Designing a nanobody against a Burkholderia GNAT acetyltransferase

A leucine on a strand near the target's C-terminus sits at the centre of this site, with loops and helices around it. The target is a GNAT-family acetyltransferase from Burkholderia, and the binder is a 121-residue nanobody. Every structure and binding outcome here is computed, not measured.

Target sequence: MLVHQQSYSIVTVPVASVLPLRARILLDGDENASRFPCDDHDATLHLAARTSDGIVAVATICRQPFREFPPDGAWRLRGVAVEPLMQGHGVGTRLMHACIEHAQRQDARVVWCTARDSARGFYTALGFATSGTPLAIAARPDMVFHEMHLLLPGRA

Starting nanobody: QVQLVESGGGLVQAGGSLRLSCAASGFTDRIFVMHWYRQAPGKEREWVAAITNDGDLTHYADSVKGRFTISRDNAKNTVYLQMNSLKPEDTAVYYCNVNTLLPGGGIKQYWGQGTQVTVSA

The two are predicted to dock like this:
Amino acid sequence: MLVHQQSYSIVTVPVASVLPLRARILLDGDENASRFPCDDHDATLHLAARTSDGIVAVATICRQPFREFPPDGAWRLRGVAVEPLMQGHGVGTRLMHACIEHAQRQDARVVWCTARDSARGFYTALGFATSGTPLAIAARPDMVFHEMHLLLPGRA
Amino acid sequence: QVQLVESGGGLVQAGGSLRLSCAASGFTDRIFVMHWYRQAPGKEREWVAAITNDGDLTHYADSVKGRFTISRDNAKNTVYLQMNSLKPEDTAVYYCNVNTLLPGGGIKQYWGQGTQVTVSA
């Protein structure tokens, strides 16, 4: 018996569409806290994995400076959230590939994120590396975060 | 078959230098980024440095910036790590890691077997 083997598509969505899952998975349900400053910037892209039953994964990628990299070539992943029942089935990975592909089309040289400690393995499997020492964030003093990055070669 | 072969590890006194090499061969997918990682006994593997396949972009962990230099030989698919001003805390097994881009956009990682670097006080 197959459960959650539904087809899905990766689609561009408005910011309002990413907020519920972002809040539920990442922020203990607080949708008011789930908006990021970059959400409304012209270059920002919001993606979702959408099934006939609704959105099952979301991610946001935005242009945001990172360390010494040229500002126009630095892109940040934020708000990556996957429905628990869809976790471990490759949905998050396919969504990240779509985000990375978008950044590549925009001539990005680095994609970066601030990842929860529990998500480090997911990003490492995608080729991201931890950029420095673990971070604490005032809003979540009980959690450890890691700044992670993926270098991109120039477009061939 | 894919091979990653590290060399150049050894024992050195603090303040000394070593140069690691990683020769990559047998790849059918496009090599995209090459890395060095290291793992000290009882610790998690940690990222050290990265270089893009075209060689024009490098990045370093904060703990090694200014002391280590990653480089590559474009003709040989070989990546190097020049390690200067070595400290006892640099003692670790150093691993080469190569990322390739698969058809359809996926990323696949390959790991070498590692080379031991030991820095004595």

That leucine is target L151. Numbering runs sequentially along each chain, without an antibody scheme. Each variant is made from, and compared with, the parent sequence, meaning the best design so far.

1. Q: Binder G105, in CDR3, grazes target H97. Is G105S predicted to be affinity-enhancing, affinity-reducing or neutral? A: Neutral, so the parent stays. The serine rests against target E101, while binder D54 loses a hydrogen bond to the target's G154 backbone. This position seems to have room for a small polar group.

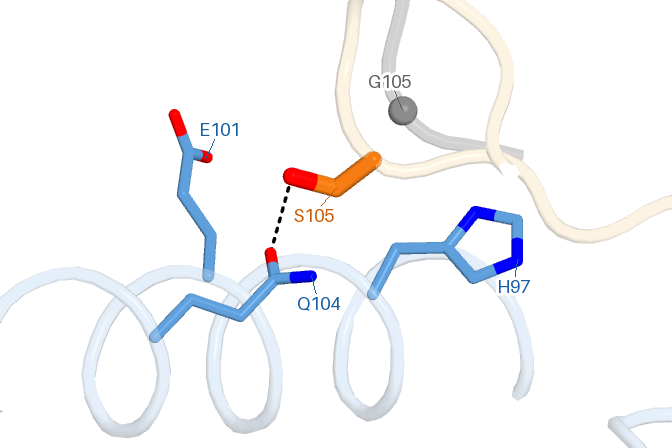
G105S near target H97, E101 and Q104, with the old side chain gray, the new one orange and target residues blue. Here and below, any dashes link polar atoms that lie close in one sampled model; some don't hold up in repeat predictions, and the text doesn't count them.

2. Q: Binder A50, in CDR2, packs against target L151. How does A50L compare with the parent? A: It is predicted to underperform badly and is dropped. No reliable binding pose emerges. Alanine already reaches the target, so the bulkier leucine probably crowds it.

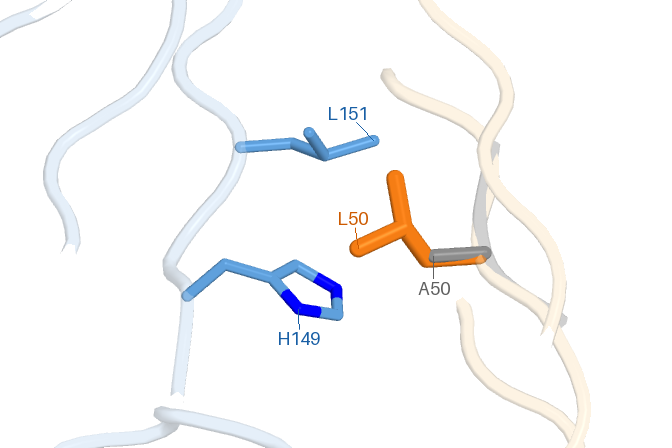
A50L overlaid on the parent's pose, with target H149 and L151.

3. Q: Binder D56 in CDR2 forms a salt bridge with target R109. In CDR3, G105 grazes target H97, and I107 brushes target H97, I100, L126 and L150. Is the D56L, G105A, I107E variant a stronger or weaker binder? A: Much weaker, by prediction, and it is discarded. Its placement is uncertain. Losing a salt bridge and putting charge beside hydrophobic residues could both hurt, but their effects cannot be separated.

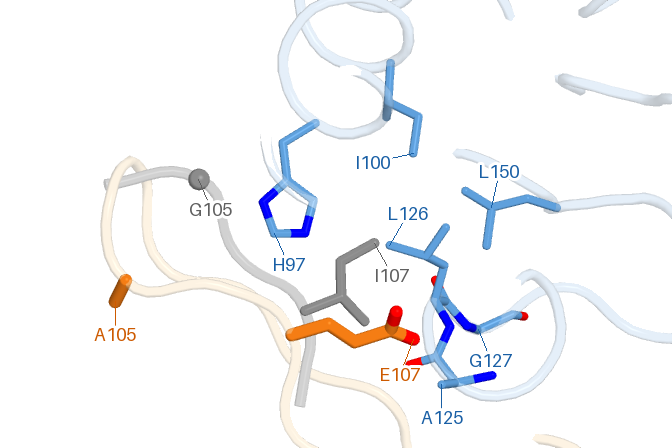
I107E and G105A overlaid on the parent's pose, with target H97, I100, L126 and L150.

4. Q: Binder T58, in CDR2, lightly touches target F69 and L151. Could you check whether T58V gives the target a stronger partner? A: No, a predicted equivalent, so the parent stays. The valine makes no lasting contact, and nearby binder T52, D54 and L57 each shed some contact. The threonine hydroxyl appears dispensable.

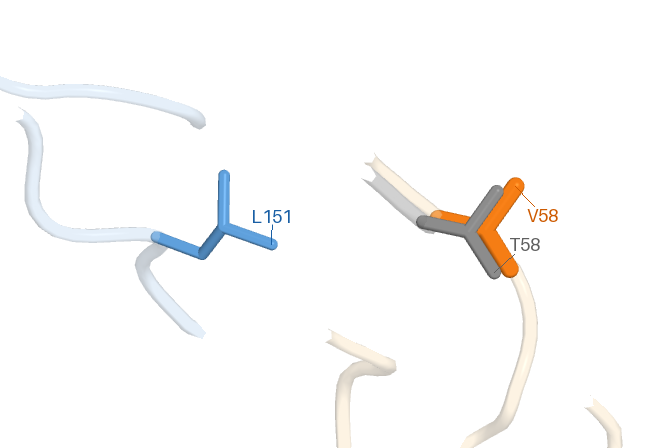
T58V beside target L151.

5. Q: Binder F32 in CDR1 lies against target L152 and P153. In CDR2, T52 meets target L151 and P153, and L57 meets target F69, R109 and L151. How would you classify F32L with T52D and L57V? A: Affinity-reducing in the prediction, so none is kept. The model finds no dependable pose. Aspartate against a nonpolar surface may be costly, though no edit is tested alone.

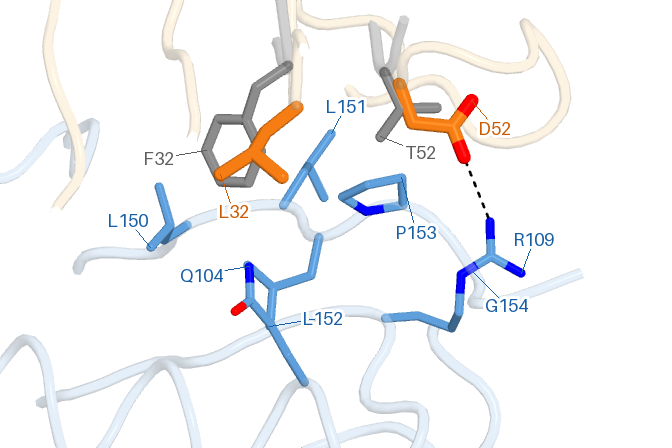
F32L and T52D near target L151, L152 and P153.

6. Q: Binder V33, in CDR1, packs against target L151, while G106 and I107 in CDR3 skim the target around H97. How do V33Y, G106D and I107L together compare with the parent? A: They are expected to underperform by a wide margin and are dropped. The pose is unresolved. Tyrosine may be too large beside target L151, but the CDR3 edits could also be responsible.

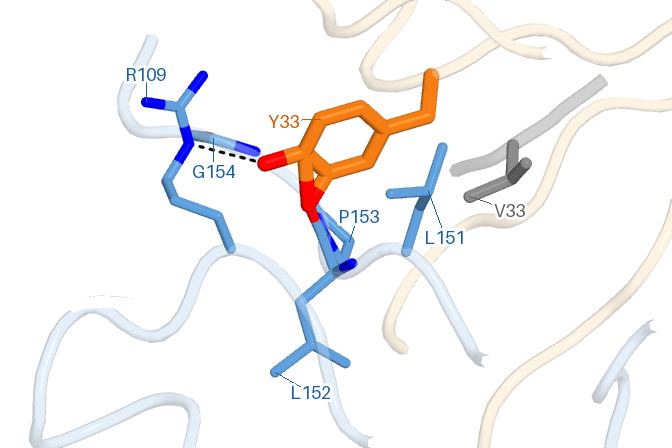
V33Y near target L151, L152 and P153.

7. Q: Binder H59, in CDR2, hydrogen-bonds to target E68 and packs against target F69, H149 and L151. Is H59T a stronger or weaker binder? A: Neither, it is modelled as on par, and the parent stays. Threonine keeps only the contacts with target F69 and L151. Other CDR2 contacts loosen, while binder L101 reaches target Q104. Nonpolar packing may matter more here than the hydrogen bond.

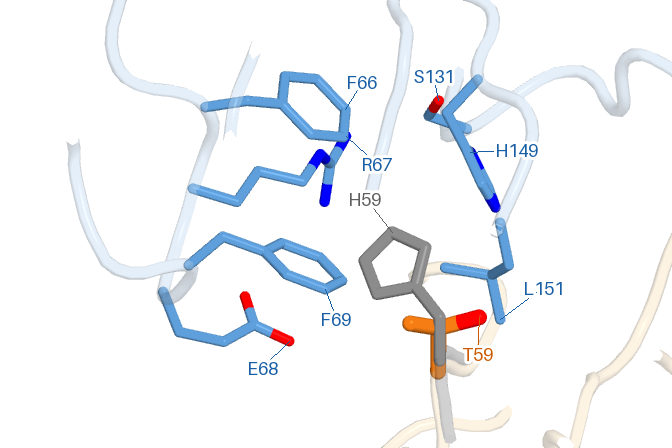
H59T among target E68, F69, H149 and L151.

8. Q: Binder F32 touches target L152 and P153, and binder L57 touches target F69, R109 and L151. In CDR3, binder Q109 hydrogen-bonds to the backbone of target T124 and A125. Do F32Y, L57D and Q109H together make a stronger partner? A: No, a far weaker one as computed, and it is set aside. No convincing pose is found. Aspartate could pair with arginine, but it gives up leucine's hydrophobic surface, one possible cause among these edits.

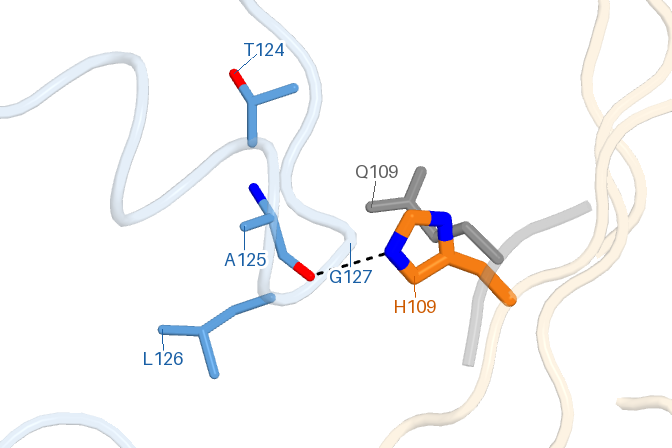
Q109H beside target T124, A125, L126 and G127.

9. Q: Binder A50 rests on target L151. Is A50Y affinity-enhancing, affinity-reducing or neutral? A: It is predicted to be affinity-reducing, and alanine stays. The binder finds no settled position. With leucine and tyrosine both faring worse, space here looks limited.

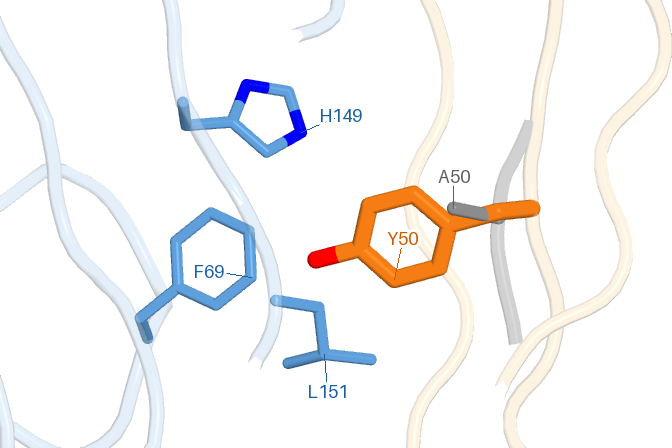
A50Y near target F69, H149 and L151.

10. Q: Binder F32 lies against target L152 and P153. How does F32P compare with the parent? A: It is predicted to outperform it greatly and becomes the parent sequence. Proline itself makes no stable contact. Instead, binder V33 reaches target P153, binder N53 bonds to the target's G154 backbone, and binder L57 shifts from target L151 to P70. Binder T52 lets go of target P153, and binder D54 of target G154. Removing the ring may let the loops settle differently, though the contacts hardly explain so large a gain.

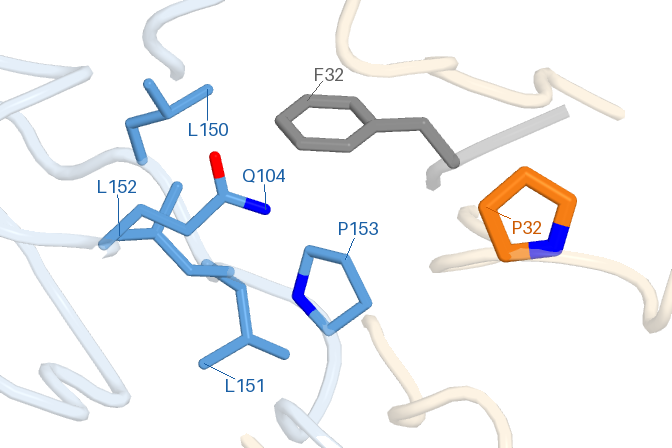
F32P near target L151, L152 and P153.

11. Q: Binder R30 in CDR1 and N53 in CDR2 both bond to the target's G154 backbone, and N53 also touches target P153. Binder L57 meets target F69, P70 and R109. Is the R30K, N53S, L57Y variant stronger or weaker? A: Far weaker in the model, so it is dropped. Both hydrogen bonds vanish, the tyrosine misses target F69, and binder H35 replaces T52 against target L151. A looser hold on the target's loops may explain the fall, with no single edit to blame.

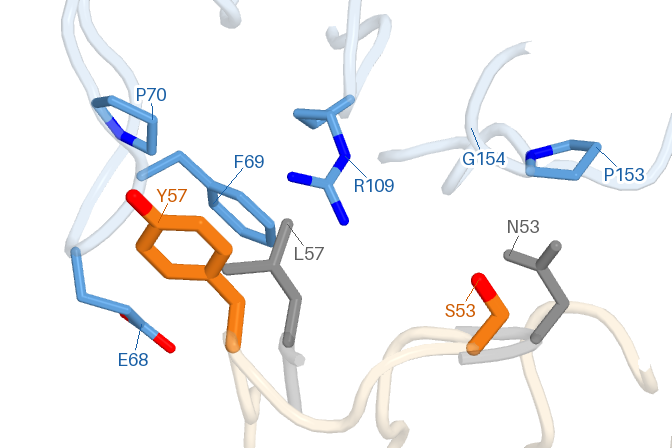
L57Y and N53S near target F69, P70, R109, P153 and G154.

12. Q: Binder V33 packs against target L151 and P153. Could you check whether V33A makes a stronger partner? A: No, a weaker one by prediction, and the parent stays. Alanine reaches only target L151, where binder H35 again replaces T52, and binder N53 loses its hydrogen bond. With proline next door, valine's extra bulk may be needed to cover target P153.

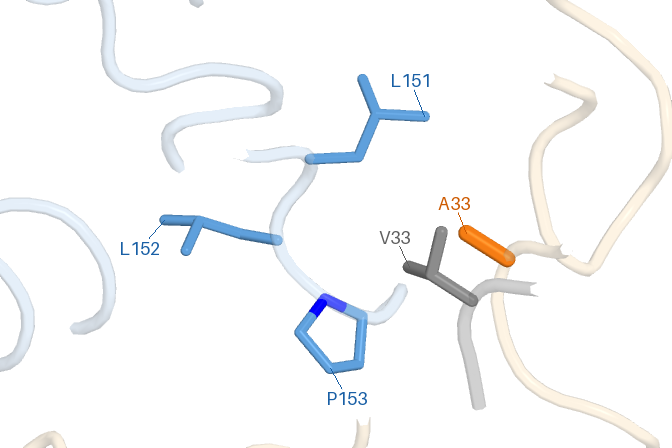
V33A beside target L151, L152 and P153.

13. Q: Binder N53 touches target P153 and bonds to the target's G154 backbone. How would you classify N53D? A: As affinity-reducing in the model, so it is not kept. Both contacts survive, and binder D54 even gains a salt bridge with target R109, so contacts do not explain the loss. More negative charge beside binder D54 and D56 may be unfavorable.

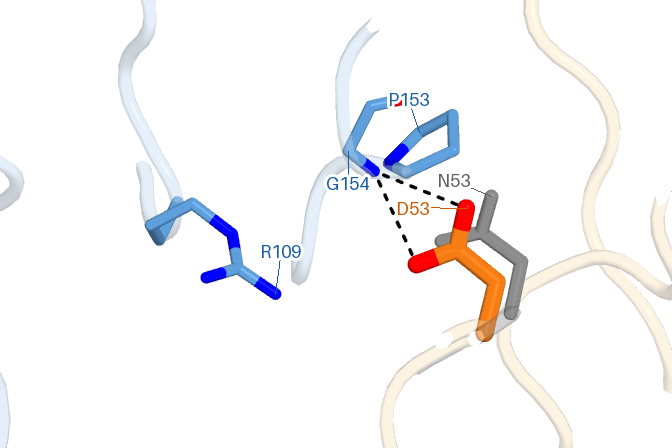
N53D near target R109, P153 and G154.

14. Q: Binder H59 now lies against target R67, E68, F69 and H149, with a hydrogen bond to E68. How does H59N compare with the parent? A: It is predicted to underperform, and histidine stays. Asparagine touches only target F69. It probably packs less well than histidine or threonine, though threonine was tried in a different parent.

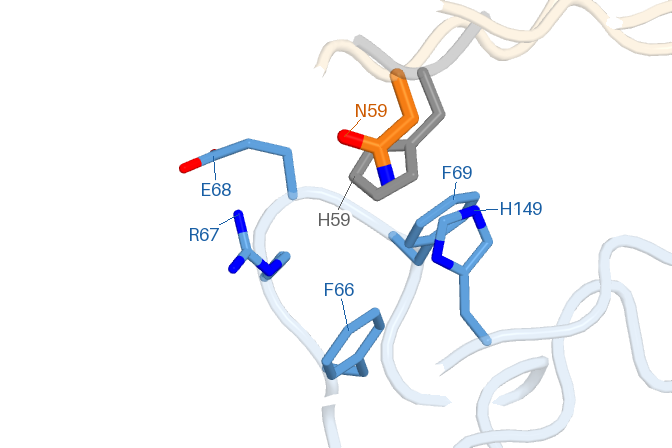
H59N among target R67, E68, F69 and H149.

15. Q: Binder R30 bonds to the target's G154 backbone, binder G106 grazes target H97, and binder I107 packs against target L126 and L150. Is the R30N, G106Y, I107V variant stronger or weaker? A: Neither, it is computed to be about level, so the parent stays. The bond to target G154 and the contact with target L126 go. The tyrosine packs against target H97, which also bonds to the binder's G105 backbone. Gains and losses may cancel.

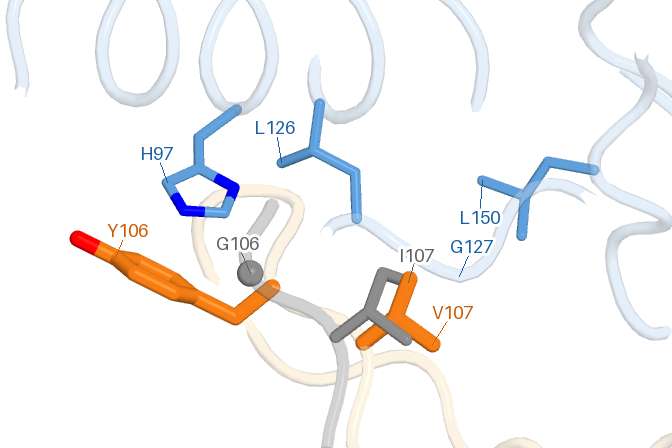
I107V and G106Y near target H97, L126 and L150.

16. Q: Binder P32 has no lasting contact, binder V33 meets target L151 and P153, and binder N53 engages target P153 and G154. Do P32L, V33A and N53Y together make a stronger partner? A: Yes, a stronger one by prediction, and all three are kept. Leucine packs against target L152 and P153, as does binder T52, and binder A50 meets target L151. The alanine and tyrosine only brush the target, and binder L57 leaves target P70. Leucine may supply packing that makes valine unnecessary, but only the combination can be credited.

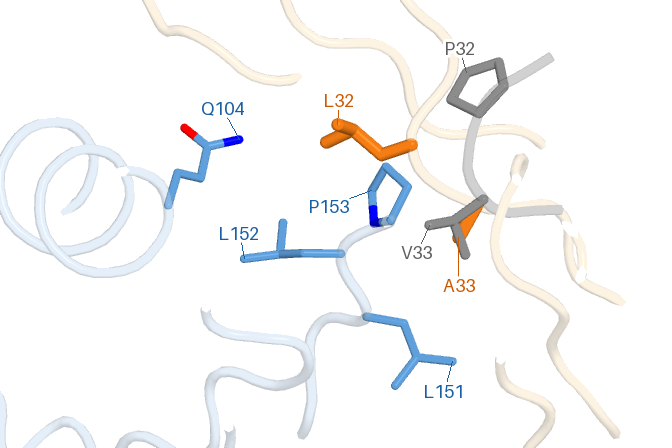
P32L and V33A near target L151, L152 and P153.

This last variant, carrying F32L, V33A and N53Y relative to the start, is the best overall. It is predicted to bind far better than the starting nanobody, with moderate confidence in the modelled interface.

Final sequence: QVQLVESGGGLVQAGGSLRLSCAASGFTDRILAMHWYRQAPGKEREWVAAITYDGDLTHYADSVKGRFTISRDNAKNTVYLQMNSLKPEDTAVYYCNVNTLLPGGGIKQYWGQGTQVTVSA

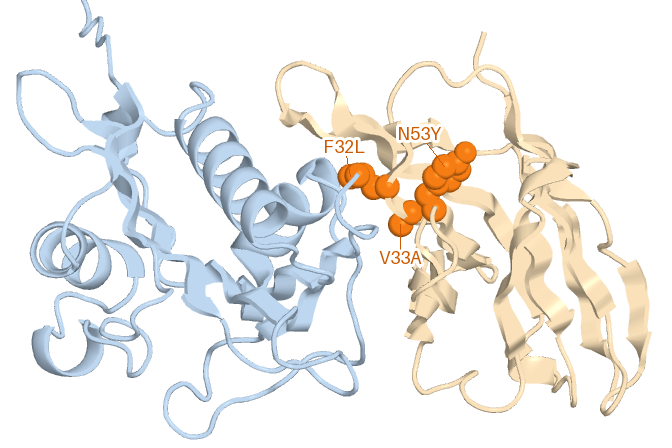
The final complex, with the target pale blue, the binder pale orange and side chains that differ from the start as orange spheres.

For this target, the predictions favor compact packing over L151, L152 and P153, supplied by binder A50, T52 and L32. Position 50 should stay small. Positions 32 and 33 are best chosen together, since leucine and alanine there each also appear in variants that fare worse.

Around that core, the favored design uses binder L57 and H59 to cover target F69, binder W47 against target A129 and H149, and hydrophobic I107 against target I100 and L150. Its salt bridges join binder D54 and D56 to target R109, and framework E44 and D62 to target R120 and R67 respectively. Binder R30, D54, N99 and Q109 hydrogen-bond to the target's backbone. Most of these contacts are not tested individually.

The predictions argue against bulk at binder position 50, aspartate at 53 and asparagine at 59. Less certainly, because the edits come in groups, they also discourage replacing L57 or putting negative charge at 52 or 107.